Target, a Myxococcus AMIN domain-containing protein: MEPSRQGGASSDVTVSSRRKTLTLVGFQPQASASRVFVRTNEPVSYSVSEQGRVVVLELENTRVDSSNNTLPLDTSFFASPVLRVDPSASGRDVRITIQLRQATPFQARQEGNVISLDFQRTGR

Starting binder, a nanobody: QVQLVETGGGLVQAGGSLRLSCVASGGTSSIKITGWFRQAPGKERDFVAGIILSSGETYYQDSVKGRFTISRDNAKNTVYLQMNSLKPEDTAVYYCKAGLGNTLYYPRELSVWGRGTLVTVSS

Co-folded model of the target and the binder:
Amino acid sequence: MEPSRQGGASSDVTVSSRRKTLTLVGFQPQASASRVFVRTNEPVSYSVSEQGRVVVLELENTRVDSSNNTLPLDTSFFASPVLRVDPSASGRDVRITIQLRQATPFQARQEGNVISLDFQRTGR
Amino acid sequence: QVQLVETGGGLVQAGGSLRLSCVASGGTSSIKITGWFRQAPGKERDFVAGIILSSGETYYQDSVKGRFTISRDNAKNTVYLQMNSLKPEDTAVYYCKAGLGNTLYYPRELSVWGRGTLVTVSS
Repeated sequence: MEPSRQGGASSDVTVSSRRKTLTLVGFQPQASASRVFVRTNEPVSYSVSEQGRVVVLELENTRVDSSNNTLPLDTSFFASPVLRVDPSASGRDVRITIQLRQATPFQARQEGNVISLDFQRTGR
Repeated sequence: QVQLVETGGGLVQAGGSLRLSCVASGGTSSIKITGWFRQAPGKERDFVAGIILSSGETYYQDSVKGRFTISRDNAKNTVYLQMNSLKPEDTAVYYCKAGLGNTLYYPRELSVWGRGTLVTVSS
């Protein structure tokens, strides 16, 4: 399974035209980063945008599998820049809104059916 | 429904210590994580420390590491914040927050706040 690229990268040959399903939204506070991750039933095309203290992950041609995947995660209990992760339907797409304590560098990557955004942490 | 009551705030000189307690009542088995937050005058409420009640795993804001210790006593439904080497910049209203839920990884947006306890650190 090939990771897809973002922001006008080369075509993702593993992304079908079928409607995809968001199956999981999660958060992992790690030693070097705070990870927001999503899992889908197939690889999806995605984009990430950032304005101030808000990062938005858009999953193209994707629906939400269950009502549990639309409930926000309160991530404020950790030494992490990530305060809240809020999945919502947005037309034919899914929008994951990530609220931060302050603008924070991050890296987005896709490994198969999982897209993760790793936000830098400072200490424990 | 869950209620949280903070105690232990007060006036202390710089370099001193205080221990805060957060006692939970009402439906406490649903609490998965508890944290301490503080709000200094004119500032937003900010994270201080957190503890996962089942595992005891802890998390701290960098500015309090080595000075503050969060701990729990699950039998008493109580979470503590031991604050040592206090500085004037630690002056704030301290709030506890309980994260409720049944997910394996993180609490859902179901959470409750205590009403806060004032800590004043004089120079």

The site centred on the target's Leu71–Ala79 loop, beside a strand carrying Phe27 to Pro29. With residues numbered sequentially along each chain, the binder's Ile33, Phe37 and Phe47 packed against that loop, while its Glu44 and Asp46 formed salt bridges with target Arg53 and Arg101. All structures and binding effects here were model predictions, and experiments might show otherwise.

K97N and R108Y on the binder: predicted binding went far down against the starting design. In CDR3, Lys97 had formed a salt bridge with target Asp74, hydrogen-bonded to Ser76 and packed against Phe77, while Arg108 had rested on target Leu71. The variant could not be placed reliably. Short, neutral asparagine could not keep that salt bridge, though either substitution may have contributed.

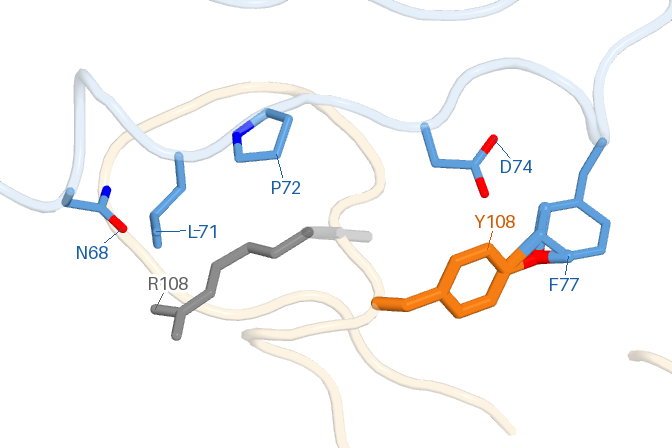
R108Y, with the old side chain gray, the new one orange, and target residues including Leu71, Pro72 and Asp74 blue. Only one of the repeated predictions is pictured each time, with dashes for its possible hydrogen bonds; the description keeps to bonds found in a majority of the models.

The Y59L, P107Y variant was dropped, being predicted to bind far worse. Tyr59 in CDR2 had lain against target Phe78, and Pro107 in CDR3 had only grazed target Leu73. No dependable binding mode emerged, so lost aromatic packing at 59 could not be separated from possible crowding at 107.

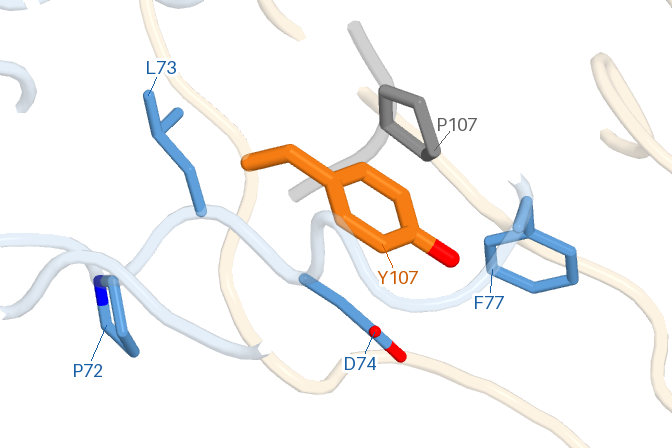
P107Y laid onto the earlier design's pose, near target Pro72, Leu73, Asp74 and Phe77.

For P107T with R108P, computed binding improved, and this design became the running best. Thr107 packed against target Phe27, Thr75 and Phe78, well beyond proline's light touch on Leu73. Pro108 gave up arginine's contact with target Leu71 for a backbone hydrogen bond with Asp74 and packing on Phe77. Binder Glu109 also moved away from the like charge of target Asp74. Together the substitutions seemed to seat CDR3 more snugly.

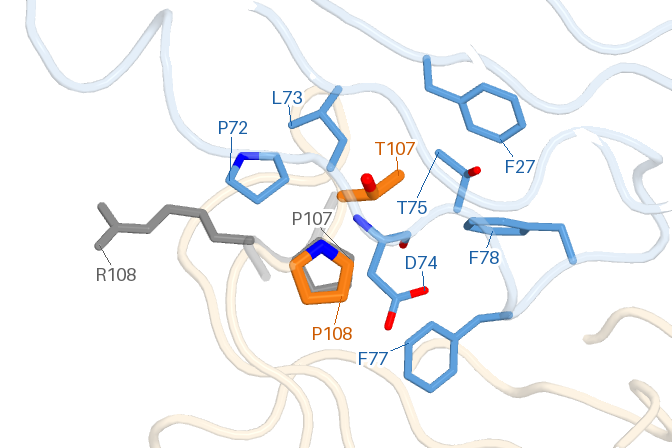
P107T and R108P beside target Phe27, Asp74, Thr75, Phe77 and Phe78.

Binding after I33N and G50A was predicted to be much weaker. Ile33 in CDR1 had packed against target Phe77 and Phe78, and Gly50 in CDR2 had skimmed Phe77. The variant's position was uncertain. A polar amide might have suited those rings poorly, or the added methyl might have lacked room.

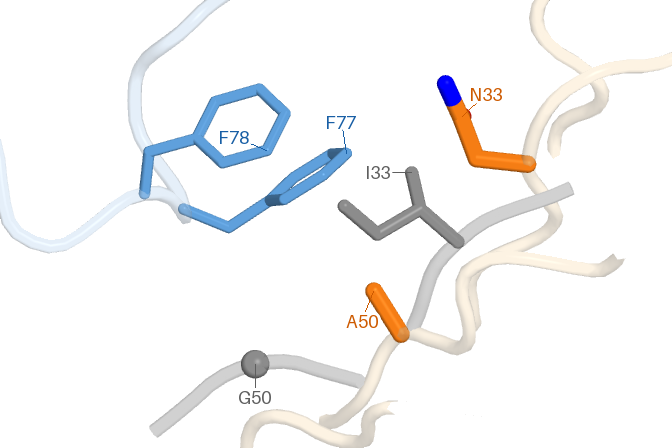
I33N and G50A beside target Phe77 and Phe78.

K97F on the binder: modelled binding fell sharply against the running best, with no trustworthy pose. This substitution tested Lys97 alone. Phenylalanine could supply neither the charge for target Asp74 nor the hydrogen bond to Ser76, and an aromatic ring near target Phe77 apparently did not compensate.

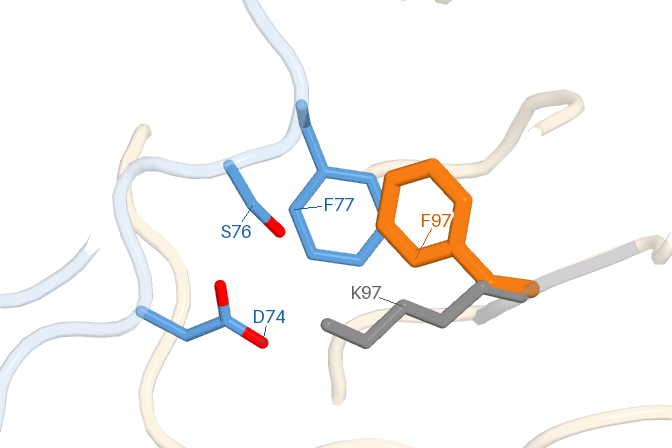
K97F laid onto the earlier design's pose, near target Asp74, Ser76 and Phe77.

The I33Y, K97E variant was discarded, as it was expected to bind far worse. Its placement was unresolved. Glutamate would have replaced the attraction to target Asp74 with repulsion, and tyrosine might have been too bulky where Ile33 had met target Phe77 and Phe78.

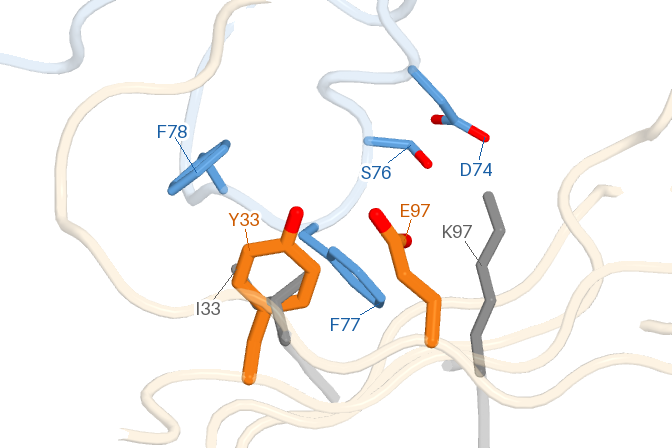
I33Y and K97E beside target Asp74, Ser76, Phe77 and Phe78.

With E109V, predicted binding improved on the running best, and the substitution was carried forward. Both residues at this CDR3 position packed against target Leu71, but valine offered a nonpolar surface that probably suited leucine better than a carboxylate did. Elsewhere, binder Asp62 gained contact with target Arg124, and binder Ser111 with target Phe77.

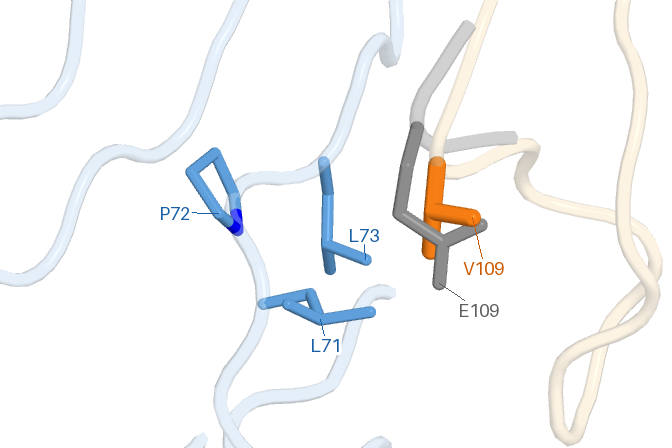
E109V beside target Leu71, Pro72 and Leu73.

Binding after I33V and E57K was computed to be stronger, and both joined the running best. The smaller Val33 kept target Phe77 but lost Phe78, which binder Pro108 now reached, while binder Ser111 left Phe77. Position 57 in CDR2 made no lasting contact with either side chain. Repacking around the rings may have helped, but the contacts did not show which substitution mattered.

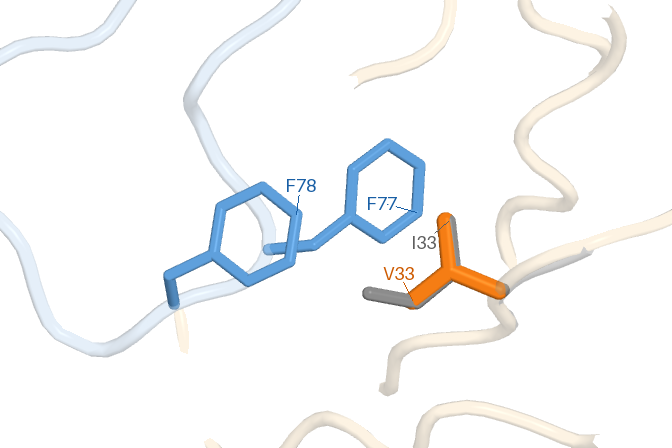
I33V beside target Phe77 and Phe78.

T34S and Y59S on the binder: predicted binding went far down. Position 34 in CDR1 only brushed target Phe77, before and after. Ser59 exchanged tyrosine's packing on target Phe78 for a hydrogen bond to the Ala79 backbone, and binder Pro108 also lost Phe78. Uncovering that ring plausibly cost more than the new bond returned.

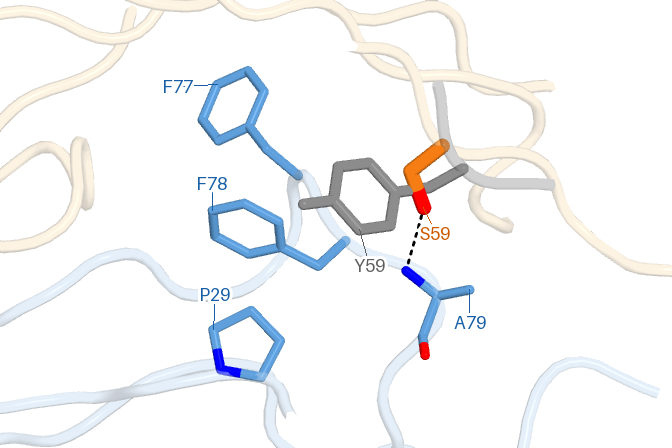
Y59S near target Pro29, Phe77, Phe78 and Ala79.

The V109E variant was rejected, with far worse binding predicted. The restored glutamate still touched target Leu71, but binder Pro108 slipped off target Phe78. This reversal agreed with the earlier gain from valine, suggesting again that a nonpolar side chain suited this spot better than an acid.

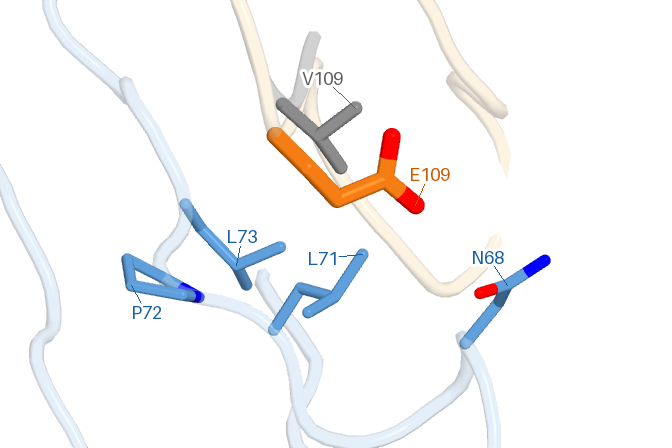
V109E near target Asn68, Leu71, Pro72 and Leu73.

For K97F with T107N, modelled binding deteriorated greatly, and no reliable complex formed. Thr107 had been packing against target Phe27, Leu73 and Thr75, a largely nonpolar patch that asparagine might have matched poorly. However, K97F had already been very damaging alone, so little could be concluded about Asn107.

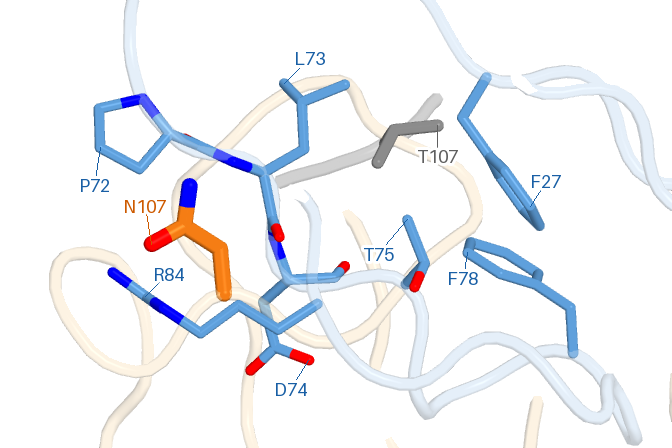
T107N laid onto the earlier design's pose, near target Phe27, Leu73, Thr75 and Phe78.

Binding after Y59S and Y105R was predicted to be much weaker. Ser59 again bonded to the target's Ala79 backbone instead of covering Phe78, which binder Pro108 also lost. In CDR3, Tyr105 had packed against the target's Phe37, whereas arginine found no stable partner. Either lost aromatic contact could have contributed.

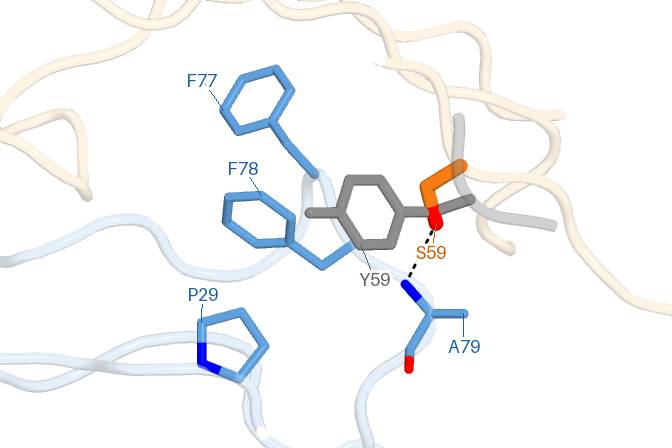
Y59S near target Pro29, Phe77, Phe78 and Ala79.

P108R and V109E on the binder: computed binding dropped steeply. Arg108 only grazed target Pro72, losing proline's backbone bond with Asp74 and its packing on Phe77 and Phe78. Glu109 no longer held target Leu71, and binder Tyr105 and Thr107 left target Phe37 and Phe27. Much of CDR3 seemed to have loosened, though V109E alone had already been costly.

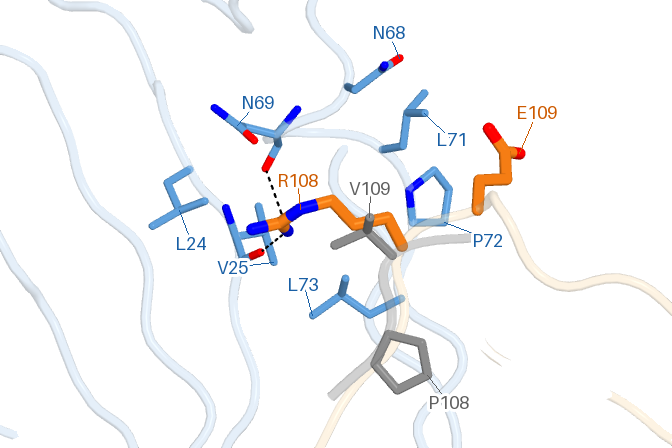
P108R and V109E, with the old binder laid onto the new pose, near target Leu71, Pro72 and Leu73.

The V33I, G50L variant was set aside, being predicted to bind far worse. It had no credible pose. Isoleucine at 33 had been accommodated in earlier designs, so suspicion fell mainly on Leu50, which put a bulky side chain where glycine had skimmed target Phe77.

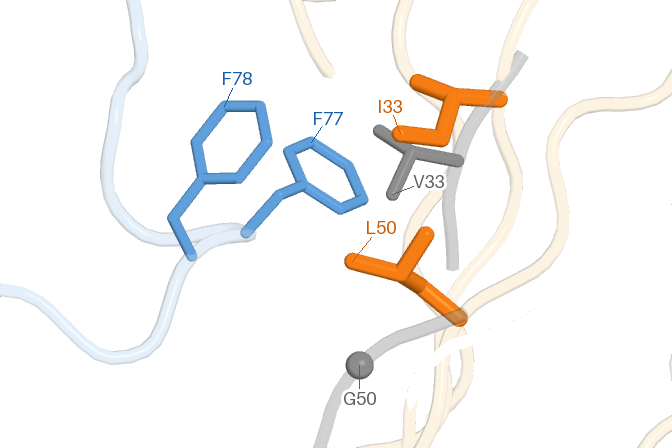
V33I and G50L beside target Phe77 and Phe78.

With Y105F, predicted binding persisted essentially unchanged, and the running best was retained. Phenylalanine kept the contact with target Phe37 and added Gln28, while binder Tyr59 reached target Pro29. The tyrosine hydroxyl appeared dispensable, and the extra contacts brought no clear gain.

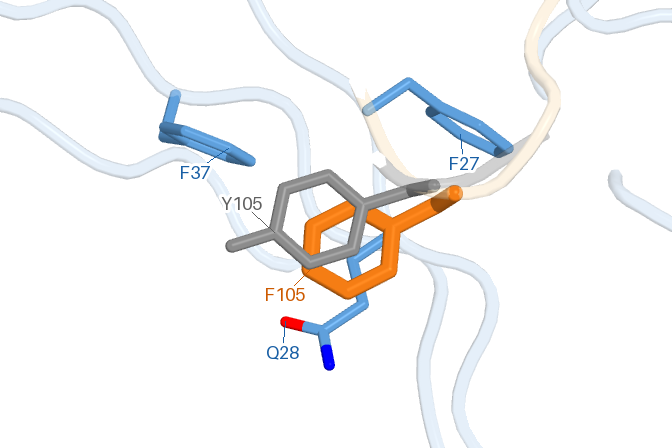
Y105F beside target Phe27, Gln28 and Phe37.

The best design overall carried I33V, E57K, P107T, R108P and E109V, and was predicted to bind far better than the start, with a confidently modelled interface.

Its sequence: QVQLVETGGGLVQAGGSLRLSCVASGGTSSIKVTGWFRQAPGKERDFVAGIILSSGKTYYQDSVKGRFTISRDNAKNTVYLQMNSLKPEDTAVYYCKAGLGNTLYYTPVLSVWGRGTLVTVSS

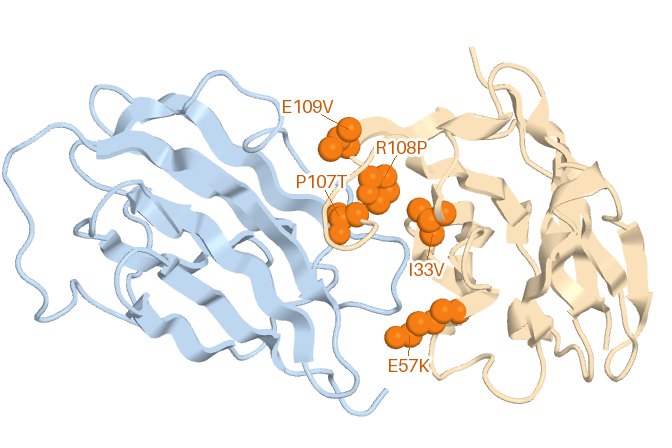
The whole final complex, with the target pale blue, the binder pale orange and side chains differing from the start as orange spheres.

Overall, the predictions favored a binder that enclosed target Phe77 and Phe78 with nonpolar side chains while satisfying Asp74. The clearest single-position evidence supported Lys97, paired with target Asp74 and Ser76, and nonpolar Val109 against target Leu71. Thr107 and Pro108 were favored as a pair, fitting CDR3 along the target loop.

Less directly, the predictions favored valine or isoleucine at binder position 33, glycine at 50, tyrosine at 59 over target Phe78, and either tyrosine or phenylalanine at 105. Framework Phe37 and Phe47 added packing, and Glu44, Asp46 and Asp62 paired with target arginines, although none of these was varied. The changes to avoid were loss of the lysine at 97, an acid at 109 and, more tentatively, added bulk at 50 or loss of the ring at 59.